# A nanobody against a MarR family regulator

The target was a MarR family DNA-binding transcriptional regulator from Betaproteobacteria.

Target sequence: MNFLPTLKNLVLTYQSFEQYSAPHIKSMGLTMTQFDVIATLGNQPPMTCKDLGDKTLVTKGTLTGVLERLHDKGIIHRSVNQADARSQMIGLTKKGQQLFEKVFPEHLQHLEKAFGQLSKQDLNELTNALQKLRAVFINQ

Starting nanobody, numbered sequentially rather than by an antibody scheme: QVQLQESGGGLVQAGGSLRLSCAVSGIPVSSYFMYWYRQAPGKQRELVAIITPLGNTNYADSAKGRFTISRDNTKNTVYLQMDNLKPEDTAVYYCNAVRLYDSYWGQGTQVTVSS

Co-folded model of the target and the binder:
């Protein structure tokens, strides 16, 4: 079972990333899932819920609840999907865009303190390895 | 097809001024967080200034009161006005365009401040 160490380190790496990222996001008044949605919608045209789900990194199972909470906070809005009147487009409100502009660069600076310990070559090698691993699962 | 080209660097006396330009093609600067970074020899790359899509600006402590980031959306260009330059400002200056999962860098322009 030559892949078991790879699987272990995949899980541990993501858990360590969450443990580093989530407290900073929480200090800005957001959950990781809320931040992921806000950042995915940031400076993008409105998109369908399906498209948003495909583009978010952290969760598929709670997206409906996260969107409802963000809508109640006035951070997102829904609009008519001109291509399919039964679906809705989701985008940031003005309030949501202002929140994104505050929290996104601050969180990137926080991440830079960790990722900046790796060289450009290290990051390229990791990116290539992760893409190769992901490809094993996509075409199933 | 996205290109960022810095210019305006050079040699300047302490107390002098320079204006850096970052000419951008392939993306609109108004849709990206536009950063200026600098890197001195043997040091880590450090943030200097940010201009957001809405036009809000922020500065590192070392740059506050001396440097001004701006942009011209019609020329698709970002600027860094650097005043009252000091020898410790000597570095290669990079512009960086950032959106979620998109990060584009220029090649950098050398700034050298002599005492």

All structures and binding effects here, however plausible, were computed rather than measured.

## The CDR loops around target N43 and F104

Step 1 made P53→V in CDR2 and L100→G in CDR3 of the binder, and predicted affinity increased. V53 kept proline's contact with target N43 and added a backbone hydrogen bond to target E101, plausibly because valine has the amide hydrogen that proline lacks. G100 gave up leucine's contacts with target A39 and T40.

Elsewhere, binder Y37, Q44 and I50 gained contacts with target E112, G116 and P105, respectively, while binder N56 lost its hydrogen bond to E101. Neither mutation was tested alone, and both entered the parent, the design on which further steps built.

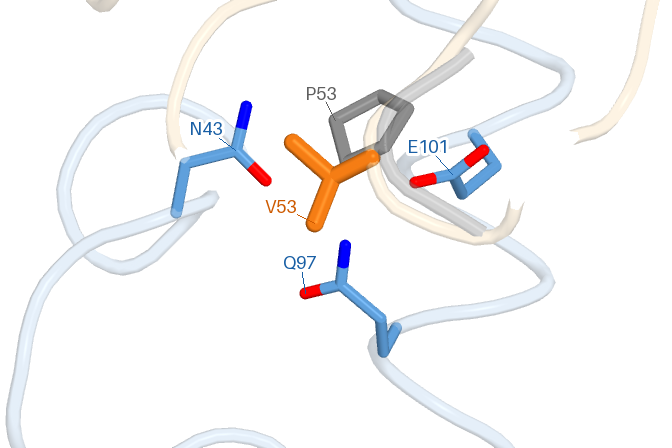
P53→V beside target N43, Q97 and E101, with the old side chain gray, the new one orange and target residues blue. In every panel, a dashed line is a polar contact in that particular model; the text counts only contacts that most of the models share.

Step 2, F33→L with R99→Q, was predicted to be unfavorable for binding. In CDR1, F33 had lain against target N43, F100, E101, F104 and P105, whereas leucine reached only F104 and P105. In CDR3, Q99 traded arginine's packing against target N43 and Q44 for a hydrogen bond to the N43 backbone. Losing the broad aromatic face was a likely cost, though not an isolated one.

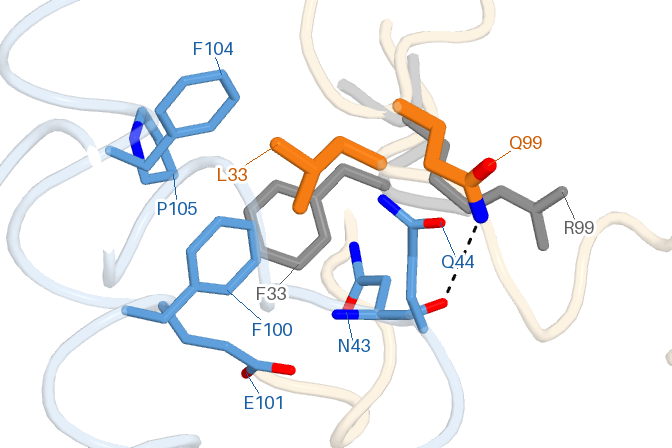
F33→L and R99→Q with target N43, Q44, F100, E101, F104 and P105.

Step 3 modelled Y35→H against the target and gave a loss in predicted affinity. The CDR1 tyrosine had only grazed target P105 and L108, and histidine made no lasting contact. Such faint contacts explained little of the loss.

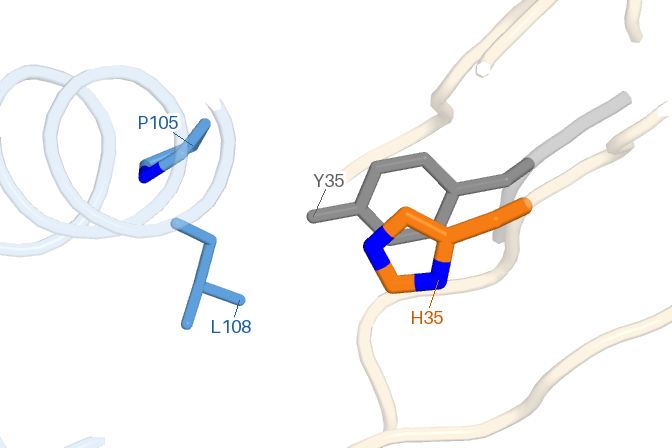
Y35→H near target P105 and L108.

Step 4 combined S31→T, V53→I, V98→F and D102→E, and computed affinity fell far below the parent's. I53 lost the backbone hydrogen bond to target E101, while F98 stayed against target F104 and gained a backbone bond to target N43. Binder positions 31 and 102 remained peripheral. The lost bond or the extra bulk at 98 may have been responsible.

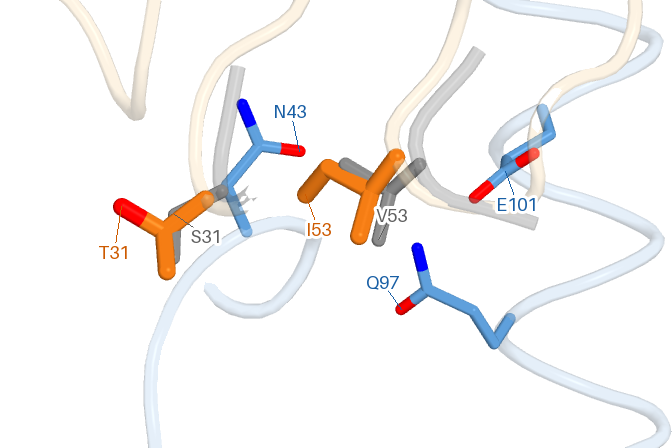
V53→I and S31→T with target N43, Q97 and E101.

Step 5, V98→I alone, was neutral for predicted binding, so the parent was retained. Isoleucine kept the contact with target F104 and extended to L108. The site apparently had room for another carbon without rewarding it.

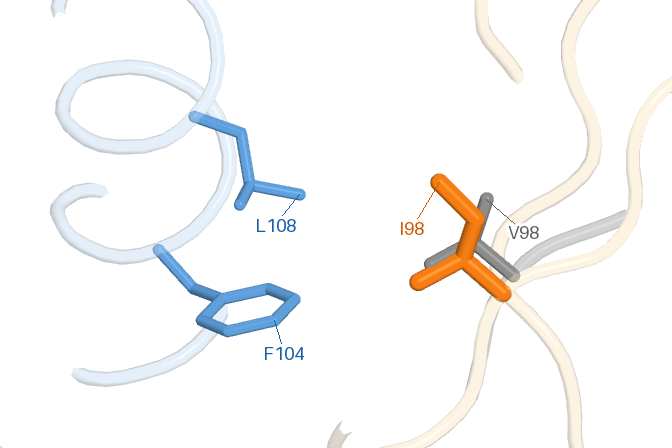
V98→I beside target F104 and L108.

Step 6 tested F33→E, which brought a large loss in expected affinity. The variant could not be placed reliably on the target, so its contacts were unknown. A carboxylate would presumably suit the ring's old site poorly, among the target's nonpolar F100, F104 and P105 and its acidic E101.

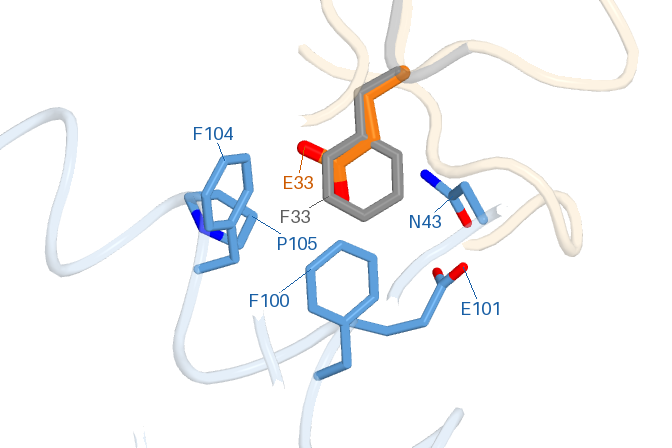
F33→E, laid onto the parent's pose, with target N43, F100, E101, F104 and P105.

## CDR2 and target E101

Step 7 put T52→V and V98→S on the binder, and predicted affinity decreased sharply. Valine, similar to threonine in shape but lacking its hydroxyl, still touched target E101 without the hydrogen bond. S98 only brushed target F104, against which valine had rested, and L108. Either the polar or the hydrophobic loss could have mattered.

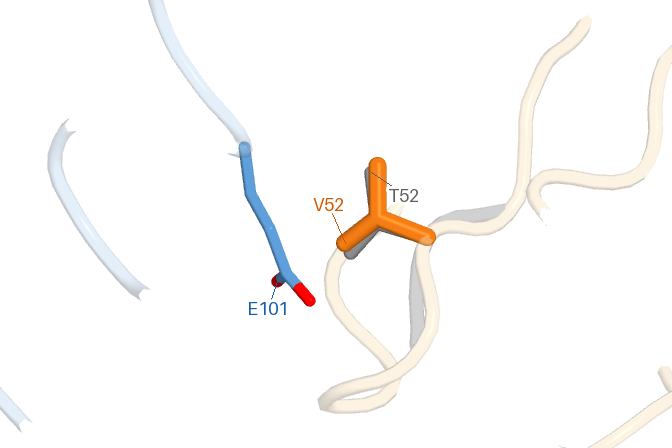
T52→V beside target E101.

Step 8 joined S31→T, I50→N, V53→T and Y101→W, with an unfavorable effect on modelled binding. New hydrogen bonds linked T31 to target N43, T53 to target N43 and E101, and W101 to target D36. The tryptophan also spread from target L57 onto A39 and F104. However, N50 lost isoleucine's contact with target P105, and binder L54 left target Q97 and Q98. Polar groups must shed water to pair, so the added bonds may not have repaid the lost packing.

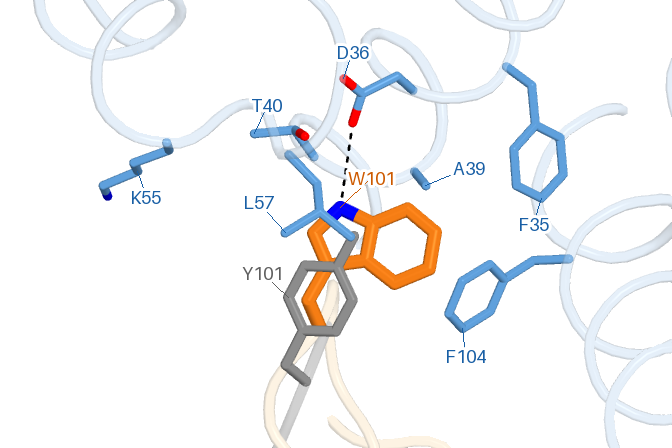
Y101→W among target residues including D36, A39, L57 and F104.

Step 9, comprising S31→D, Y35→H, V53→T and L54→F, showed a large loss in computed affinity. T53 made side-chain hydrogen bonds to target N43 and E101, but binder positions 53 and 54 both lost their backbone bonds to E101, and F54 no longer reached target Q98. A disturbed CDR2 backbone was a plausible cause, although Y35→H had already been unfavorable alone.

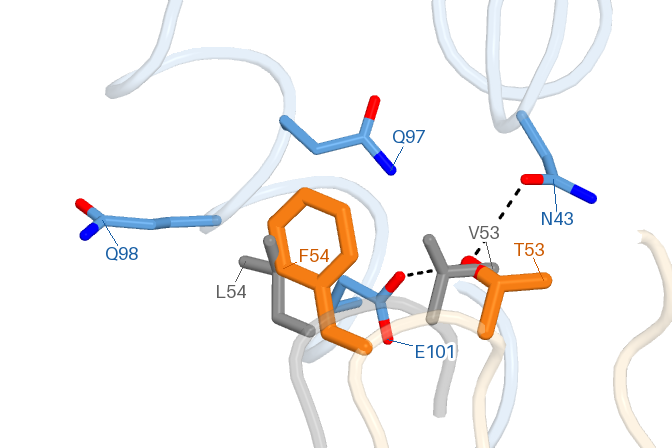
L54→F and V53→T with target N43, Q97, Q98 and E101.

Step 10 made only L54→I, and predicted affinity decreased relative to the parent. The contact and backbone bond with target E101 survived, but the contacts with target Q97 and Q98 did not. Leucine, branching farther from the backbone, seemed to fit this stretch of helix better.

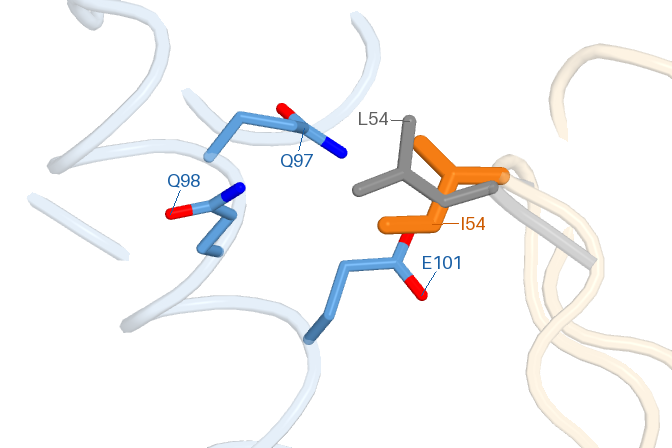
L54→I beside target Q97, Q98 and E101.

## Around target L108 and the framework

Step 11, Y35→I, was favorable for predicted binding and gave the first new parent since step 1. Tyrosine had skimmed target P105 and L108, and isoleucine skimmed only L108.

The larger changes lay in the framework, where binder R45 gained a salt bridge to target E112 and hydrogen bonds to the backbone of target F115 and G116. Binder Y37 and Q44 lost their bonds to E112 and G116, and binder L54 lost contact with target Q98. Replacing the ring may have let the framework settle differently.

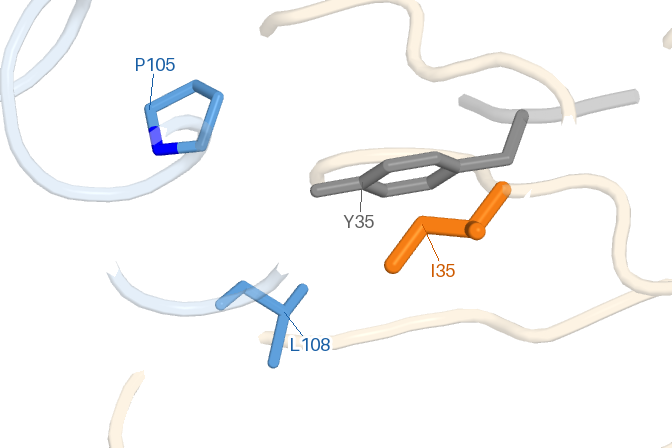
Y35→I near target P105 and L108.

Step 12 tested P28→D, S31→G, V98→I and D102→E, giving a gain in expected affinity, and all four were carried forward. I98 lay against target F104 as valine had, G31 remained marginal at target N43, and binder positions 28 and 102 still made no stable contact. Binder R99 lost its contact with target Q44, and binder Y101 lost a hydrogen bond to target D36. The contacts did not explain the gain.

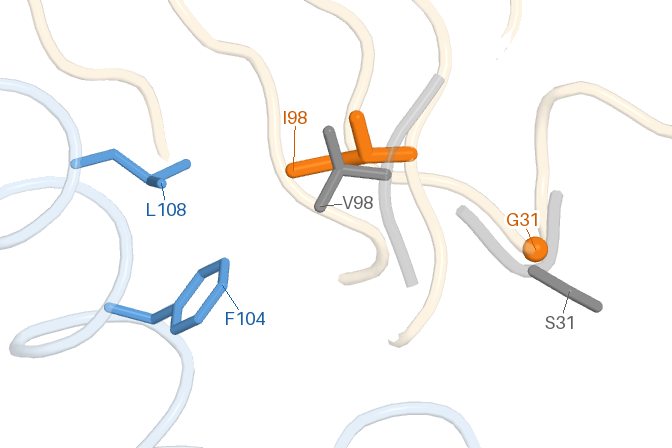
V98→I and S31→G, with target F104 and L108.

Step 13 placed I35→S and Y101→F on the binder; predicted affinity roughly matched that of the parent, which was kept. S35 lost the faint contact with target L108, while F101 preserved the contact with target L57. Binder Y37 and L47 gained hydrogen bonds to target E112 and Q109. The tyrosine hydroxyl and the bulk at 35 seemed dispensable, unless opposing effects cancelled.

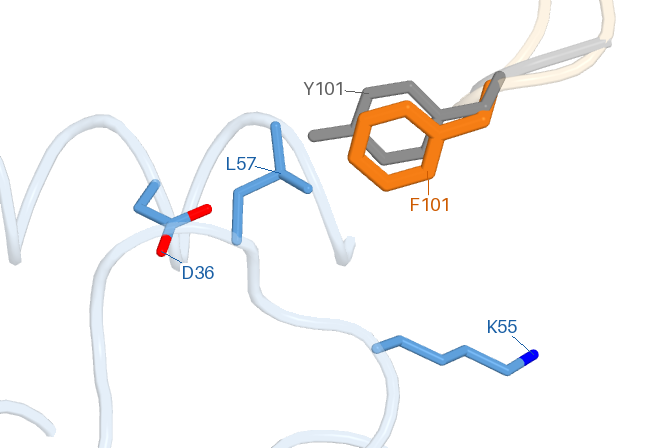
Y101→F near target D36, K55 and L57.

## The flanks of CDR2 and CDR3

Step 14, N56→R with R99→D, was strongly unfavorable for modelled binding. In this parent N56 again formed a hydrogen bond to target E101, whereas arginine merely lay against it despite their opposite charges. D99 stayed against target N43 and bonded to target Q44. Binder L47 and N58 also lost contact with target E112 and P105, suggesting a disturbance beyond the mutated sites.

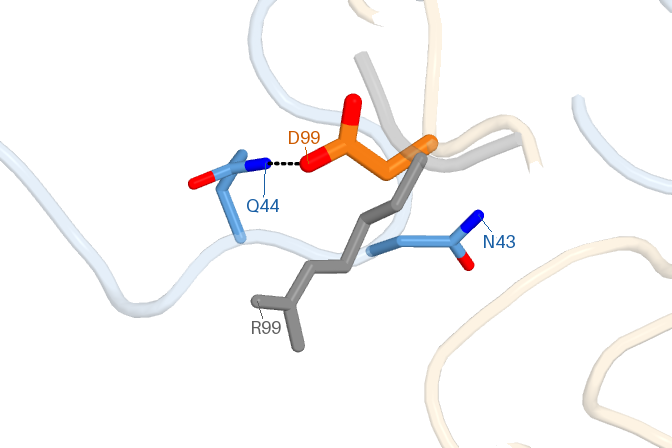
R99→D beside target N43 and Q44.

Step 15 tested I50→M with I98→H and produced a large loss in predicted affinity. M50 kept target P105 and added L108, while H98 remained against target F104. Elsewhere some contacts formed, but binder R45, L47 and N58 lost contacts with target F115, E112 and Q109, respectively. A polar ring may have suited F104 poorly, or the longer methionine may have shifted the framework.

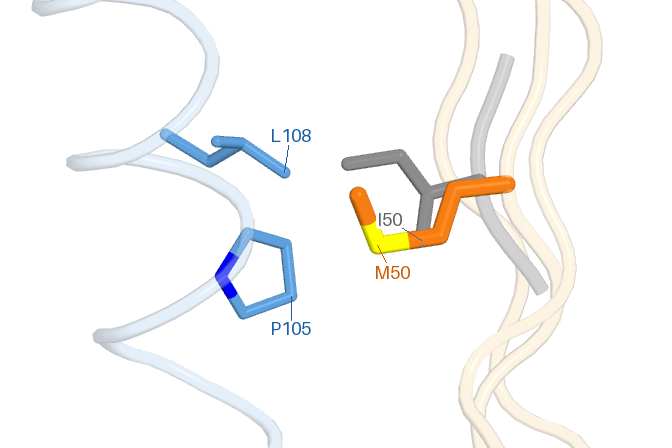
I50→M beside target P105 and L108.

## The whole interface

The best design came from step 12 and carried P28→D, S31→G, Y35→I, P53→V, V98→I, L100→G and D102→E. It was predicted to bind far better than the start, with a confidently modelled interface.

Final sequence: QVQLQESGGGLVQAGGSLRLSCAVSGIDVSGYFMIWYRQAPGKQRELVAIITVLGNTNYADSAKGRFTISRDNTKNTVYLQMDNLKPEDTAVYYCNAIRGYESYWGQGTQVTVSS

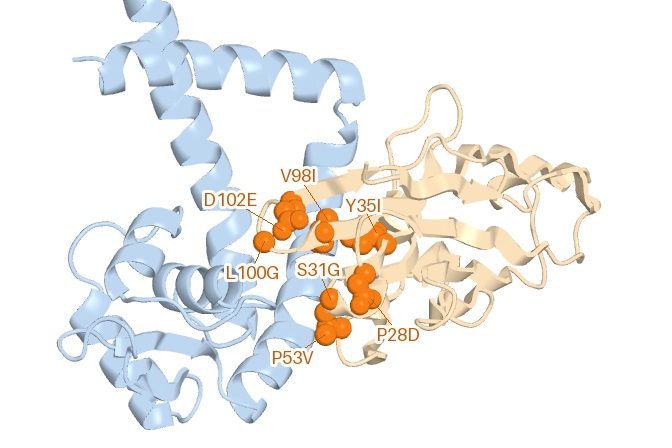
The final complex, with the target pale blue, the binder pale orange and side chains that differ from the start as orange spheres.

The predictions favored a binder that covered the target's nonpolar F100, F104 and P105 patch, using phenylalanine at 33, isoleucine at 50 and valine or isoleucine at 98. They also favored hydrogen bonds around target E101, from the side chains of binder T52 and N56 and the backbone of V53 and L54, with that leucine reaching target Q97. At binder position 35 they preferred isoleucine to tyrosine or histidine, a choice that came with framework R45 pairing with target E112.

The clearest things to avoid were glutamate at 33, histidine at 35 and isoleucine at 54, each tested alone. Combined mutations also argued, less firmly, against removing the hydroxyl at 52 or placing polar or aromatic residues at 98. Extra hydrogen bonds did not improve predicted binding when existing packing or the backbone bonds to target E101 were sacrificed in the same CDR2 changes.